Q: A tryptophan sits on a helix at this site, with a histidine beside it. What protein is this, and what binder faces it?

A: The target is a glycan binding protein Y3-like domain-containing protein from leotiomyceta fungi, and the binder is a nanobody, numbered sequentially along its chain. All structures and outcomes here are computed, not measured, with a model scoring each interface.

Q: These are the starting sequences.

Target: MKTTTILATLAVVLGASIDGVTATCFRSGDIFQDKGNARWHVERACKGYDNQQGFFQGTFAAGESKYTCVQGSTTQKYDITVRNENTNAAIDLNDDDCVLRLHNEINGCDHGGDSTVSGWRFIVDPNNGIC

Nanobody: QVQLQESGGGLVQPGGSLRLSCAASGSISGDPMMGWYRQAPGKQREPVAISFDEDYTDYAEPVKGRFTISRDNAQNKVYLQMNSLKPEDTAVYYCWLQYYRNGKNSWGQGTQVTVSS

Co-folded model of the target and the binder:
């Protein structure tokens, strides 16, 4: 279990470091205007909608990141990323896990979050502006 | 490939009304987000109204209460009813669609709305 060593110098960096399997909220930036809307878009991206495959459904190649930008309101967009952290194997992302993990970055983090869990990286980042 | 075509723009006096229409054609599947953006001279393009589905919409503050977005999913059309128009509403209005499958935006070519006395 390693916290950060902040690349610091000898002593350590840590203040900061947390093991890579824990949720990490962004400390600054835009705050979600409507967490319910953000969760709703995550569900569509992870499970699909109206018989359309969702953006994150299916297999991620080894080390693959998928990124999409969702216009969440007239002033806020969501930058959403999922990465397969296994650099040696293609892995299929379970739809329910996709929803759960991206929802955690919304529910637990007012500014969004960037967490790595069980070999996957999940990011939801609300930002001012347009896609 | 989705193609978007706007219509209904024109010249109108302050306080007047216009209704913009956008027809989406090509291979459309699912229920994409659809909406309207505008770009005034010298300014960046900005969202005006977004329809996430039939019952969920968002409006930019300057147009709340005056503009109404609606959509006809059976015909793949989206409309913008613009009431109580003001000179600051003068812009090129663009129909917009964002598709979840690949995260890509589609844009129309734009229709000019000019509000002047």

Each swap goes into the template, the best nanobody so far. What does isoleucine 50 to arginine do in CDR2?

A: Ile50 rests against the target's Gln71, Ser73 and Thr74. The variant is predicted to bind more weakly. Its pose is uncertain, but a long, charged side chain may fit poorly here.

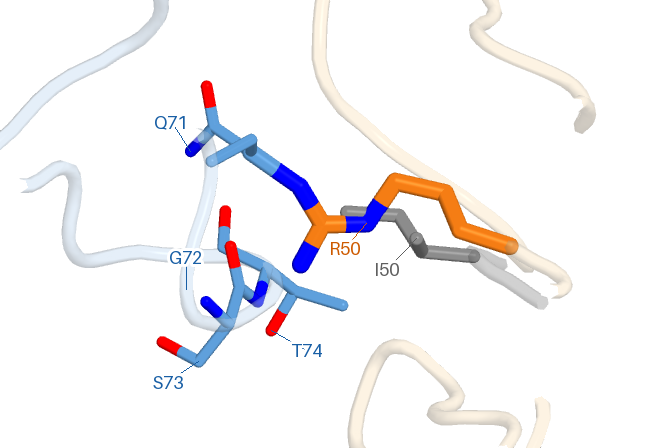
Isoleucine 50 to arginine near target Gln71, Ser73 and Thr74, with the old side chain gray, the new orange and target residues blue. Only one of the repeated predictions is pictured each time, with dashes for its possible hydrogen bonds; the description keeps to bonds found in a majority of the models.

Q: And asparagine 102 to glutamine, in CDR3?

A: Asn102 only grazes the target's Phe55. The swap is predicted to be neutral, with no reliable pose to interpret.

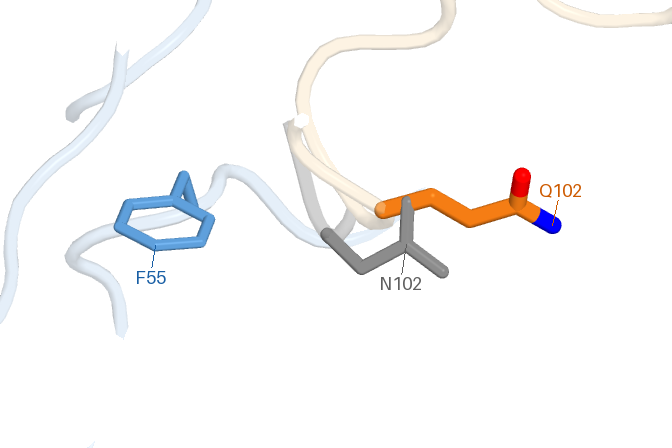
Asparagine 102 to glutamine beside target Phe55.

Q: What about arginine 101 to tyrosine?

A: Arg101 hydrogen-bonds to the target's Gln52. This variant is predicted to bind far more tightly and becomes the template. Tyr101 lies against target Arg44 and Gln52 and forms a backbone-to-backbone hydrogen bond with Phe55, which the binder's Asn102 now leans on. Some contacts elsewhere go, but an uncharged ring probably suits Arg44 better than another positive charge.

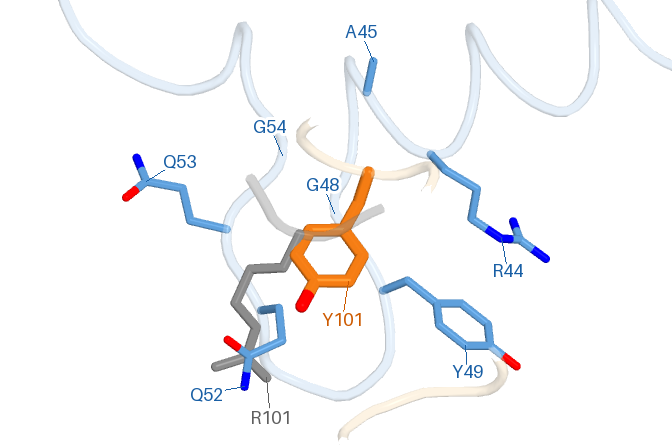
Arginine 101 to tyrosine near target Arg44 and Gln52, with the old binder overlaid on the new pose.

Q: How does glycine 103 to methionine fare?

A: Gly103 brushes the target's Thr68 and Cys69. The variant is inferior by the score. Met103 reaches target Ala45, Phe55, Thr68 and Val70, but the binder's Gln98 and Asn102 lose contacts, suggesting that it displaces its own loop.

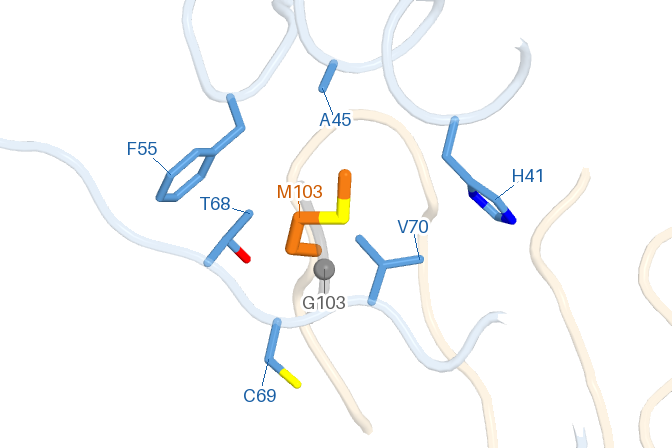
Glycine 103 to methionine among target Ala45, Phe55, Thr68 and Val70.

Q: Tyrosine 101 to serine?

A: Tyr101 has its ring on target Arg44 and Gln52 and its backbone bonded to Phe55. Serine is predicted to be deleterious. It keeps that bond, touches target Gly48 and hydrogen-bonds to Gln52, yet leaves Arg44, so the lost packing probably matters.

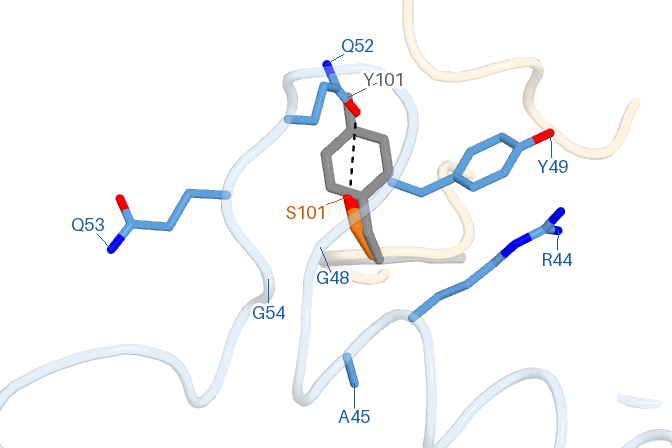
Tyrosine 101 to serine near target Arg44, Gly48 and Gln52.

Q: What happens with asparagine 105 to glutamine?

A: Asn105, in CDR3, has no lasting contact with the target. The variant is superior by the score and takes over as the template. Gln105 just skims target Cys131, while the binder's Tyr56 loses its hydrogen bond to target Asp34. These contacts do not explain the gain.

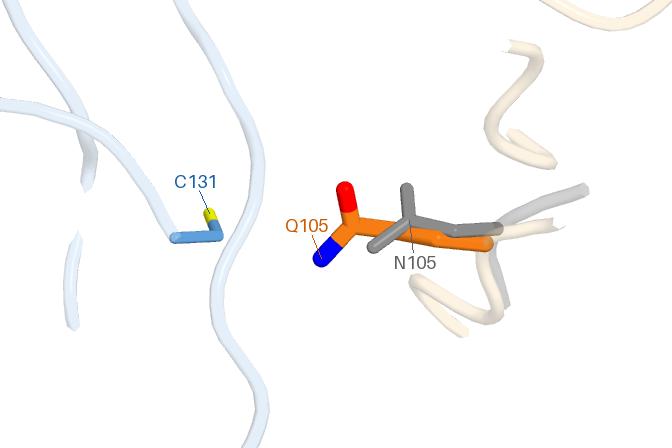
Asparagine 105 to glutamine beside target Cys131.

Q: And tyrosine 101 to lysine?

A: In this template, Tyr101 meets target Tyr49 and Gln52 and retains the Phe55 bond. Binding is predicted to be weaker. Lys101 makes only glancing contact with target Gln53, Gly54 and Phe55, and contacts shift across CDR1 and CDR2. As with arginine, a positive charge near target Arg44 may be unwelcome.

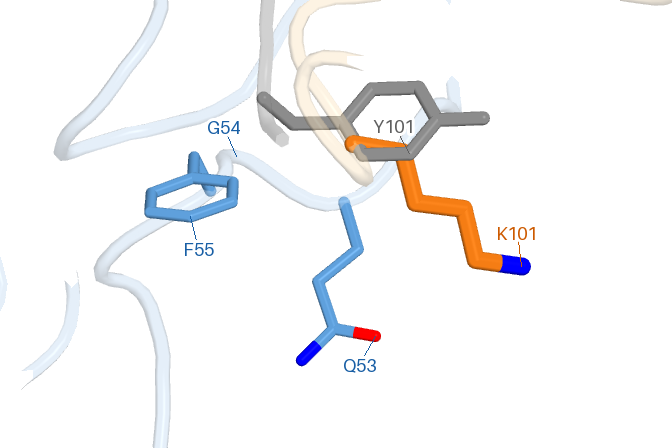
Tyrosine 101 to lysine near target Gln53, Gly54 and Phe55, with the old binder overlaid on the new pose.

Q: Next door, what does tyrosine 100 to histidine do?

A: Tyr100 sits against Trp40, His41 and Arg44 on the target's helix. The swap is predicted to be beneficial and enters the template. His100 contacts target Trp40, Arg44 and Tyr49 and hydrogen-bonds to Arg44, while the binder's Phe52 picks up His41. The smaller ring may place its hydrogen-bond acceptor better.

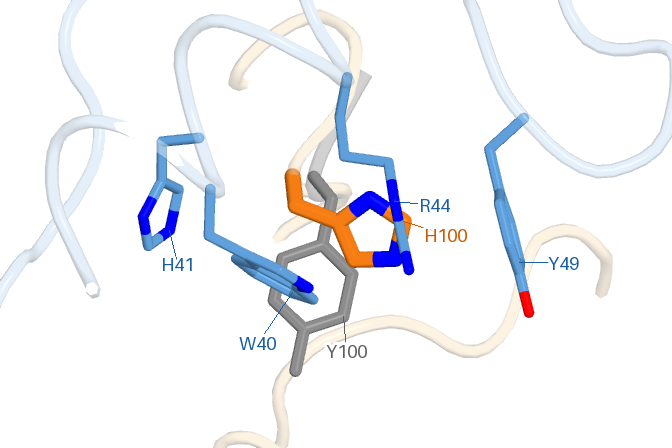
Tyrosine 100 to histidine among target Trp40, His41, Arg44 and Tyr49.

Q: What of glutamine 98 to tryptophan, also in CDR3?

A: Gln98 hydrogen-bonds to the target's backbone at Cys69 and Gln71 and touches Val70. The variant is predicted to bind more weakly. Trp98 keeps only Val70. Target Arg44 gains a salt bridge with the binder's Asp31 but loses its bond to His100. The bulky ring probably pushes the interface out of place.

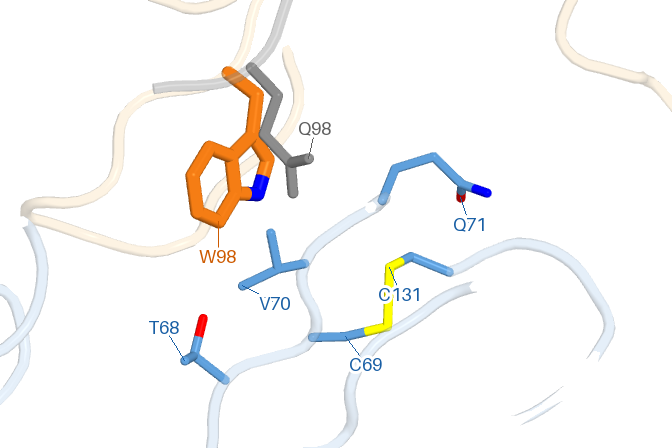
Glutamine 98 to tryptophan beside target Cys69, Val70 and Gln71.

Q: Glycine 103 to glutamine?

A: Gly103 lightly touches the target strand from Thr68 to Val70. The variant is level with the template by the score. Gln103 lies along that stretch and hydrogen-bonds to Thr68, but the binder's Phe52, Gln98 and Tyr101 give up contacts, perhaps cancelling the gain.

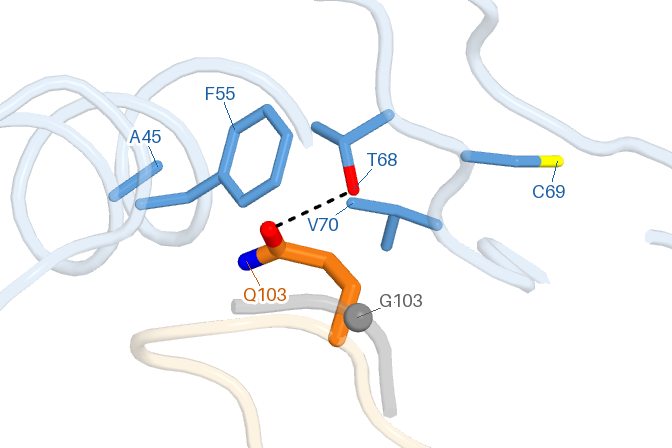
Glycine 103 to glutamine along target Thr68, Cys69 and Val70.

Q: How about tyrosine 101 to valine?

A: Tyr101 now covers target Arg44, Gly48 and Gln52, with the backbone bond to Phe55. Predicted binding is about unchanged. Val101 preserves all this and adds target Tyr49, though the binder's His100 loses its Arg44 bond. Uncharged packing seems to matter more than aromaticity.

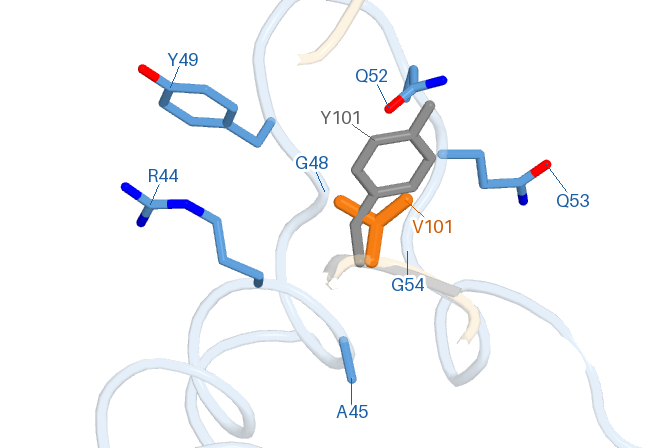
Tyrosine 101 to valine among target Arg44, Gly48, Tyr49 and Gln52.

Q: And glutamine 98 to methionine?

A: Gln98 bonds to the target's strand backbone and touches Val70. The swap is predicted to be neutral. Met98 trades those bonds for packing against target Val70, Gln71 and Cys131. A flexible chain apparently fits where tryptophan does not, even without hydrogen bonds.

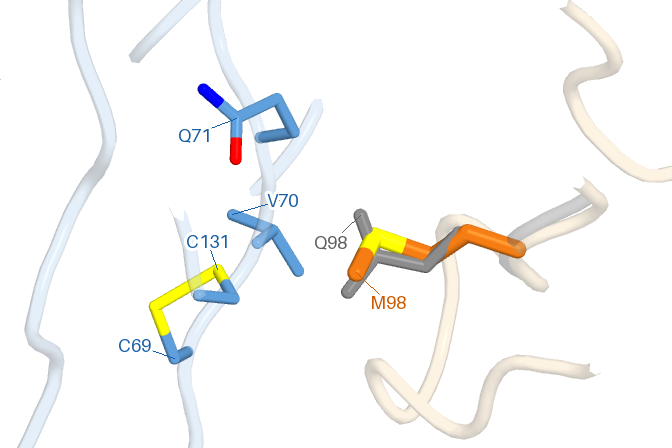
Glutamine 98 to methionine near target Val70, Gln71 and Cys131.

Q: In CDR1, what does methionine 33 to leucine do?

A: Met33 leans on the target's His41. The variant is neither superior nor inferior by the score. Leu33 meets target Trp40 instead, plausibly an even exchange of one ring contact for another.

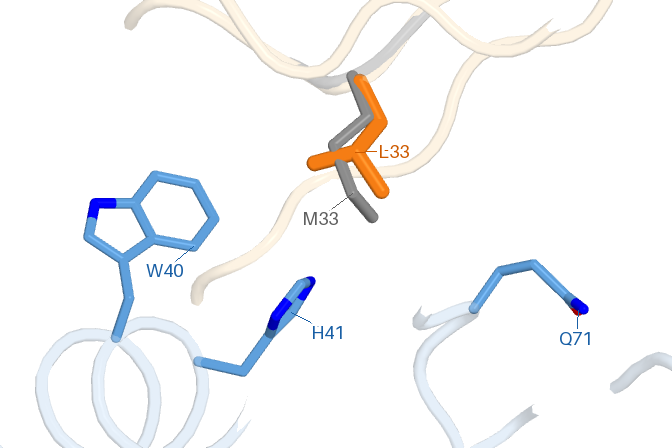
Methionine 33 to leucine beside target Trp40 and His41.

Q: What about isoleucine 50 to arginine on the present template?

A: Ile50 now contacts just Thr74 on the target. The variant is predicted to bind far more weakly. Again the pose is unreliable, so a poor fit for arginine's length and charge remains an inference.

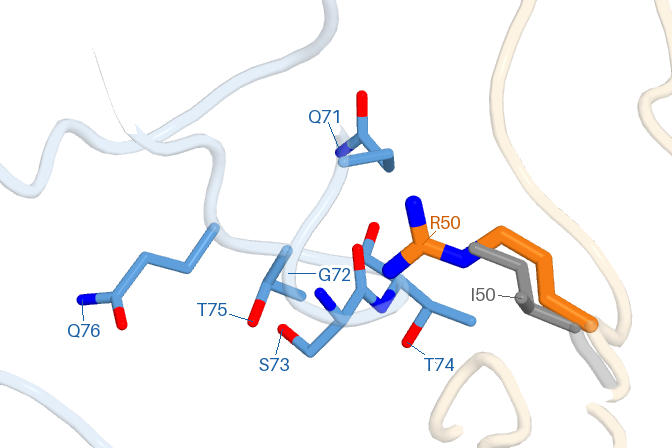
Isoleucine 50 to arginine near target Ser73 and Thr74, with the variant overlaid on the template's pose.

Q: And methionine 33 to histidine?

A: Met33 still rests on target His41. The prediction is neutral. His33 touches target Trp40 and hydrogen-bonds to His41, while the binder's Phe52 exchanges His41 for Ser73. This position appears to tolerate polar and nonpolar side chains alike.

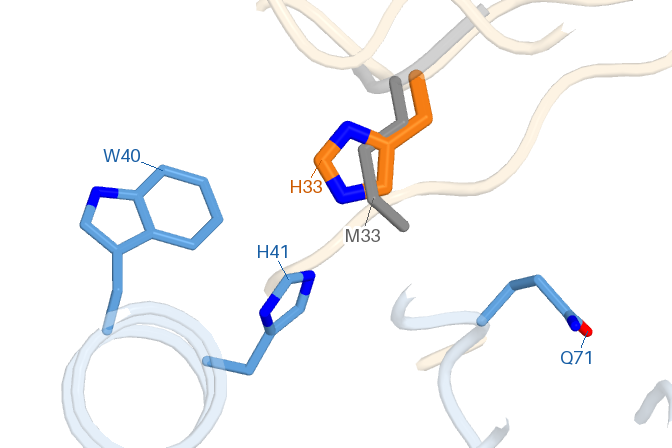
Methionine 33 to histidine beside target Trp40 and His41.

Q: Which design comes out best?

A: The template carrying arginine 101 to tyrosine, asparagine 105 to glutamine and tyrosine 100 to histidine. It is predicted to bind far more tightly than the starting nanobody, and its interface is modelled with confidence.

Its sequence is: QVQLQESGGGLVQPGGSLRLSCAASGSISGDPMMGWYRQAPGKQREPVAISFDEDYTDYAEPVKGRFTISRDNAQNKVYLQMNSLKPEDTAVYYCWLQYHYNGKQSWGQGTQVTVSS

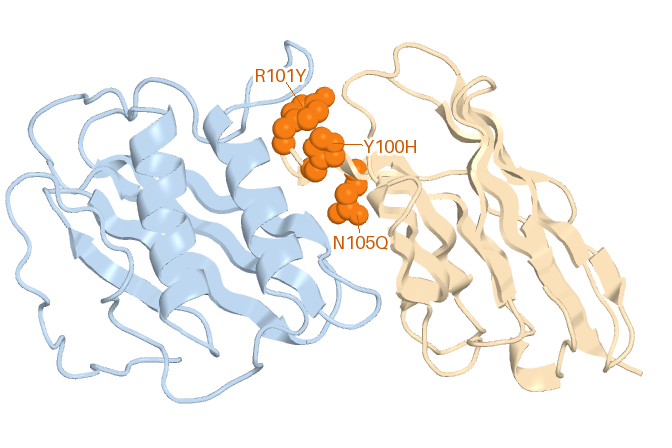
The whole final complex, with the target pale blue, the binder pale orange and the changed side chains as orange spheres.

Q: So what does this target want from a binder?

A: The predictions favor a CDR3 fitted around the target's Arg44. Binder position 101 prefers an uncharged side chain that packs there, tyrosine or valine, with its backbone bonded to target Phe55. Position 100 prefers histidine to tyrosine, between target Trp40, Arg44 and Tyr49. Position 98 takes a flexible glutamine or methionine against the target strand, and glutamine is favored at 105 for unclear reasons.

In CDR2, Ile50 and Asp58 hold the target's Thr74, though Asp58 is never varied. Position 33 accepts methionine, leucine or histidine, and a side chain at 103 brings no gain. The predictions argue against arginine at 50, tryptophan at 98, methionine at 103, and serine or a positive charge at 101.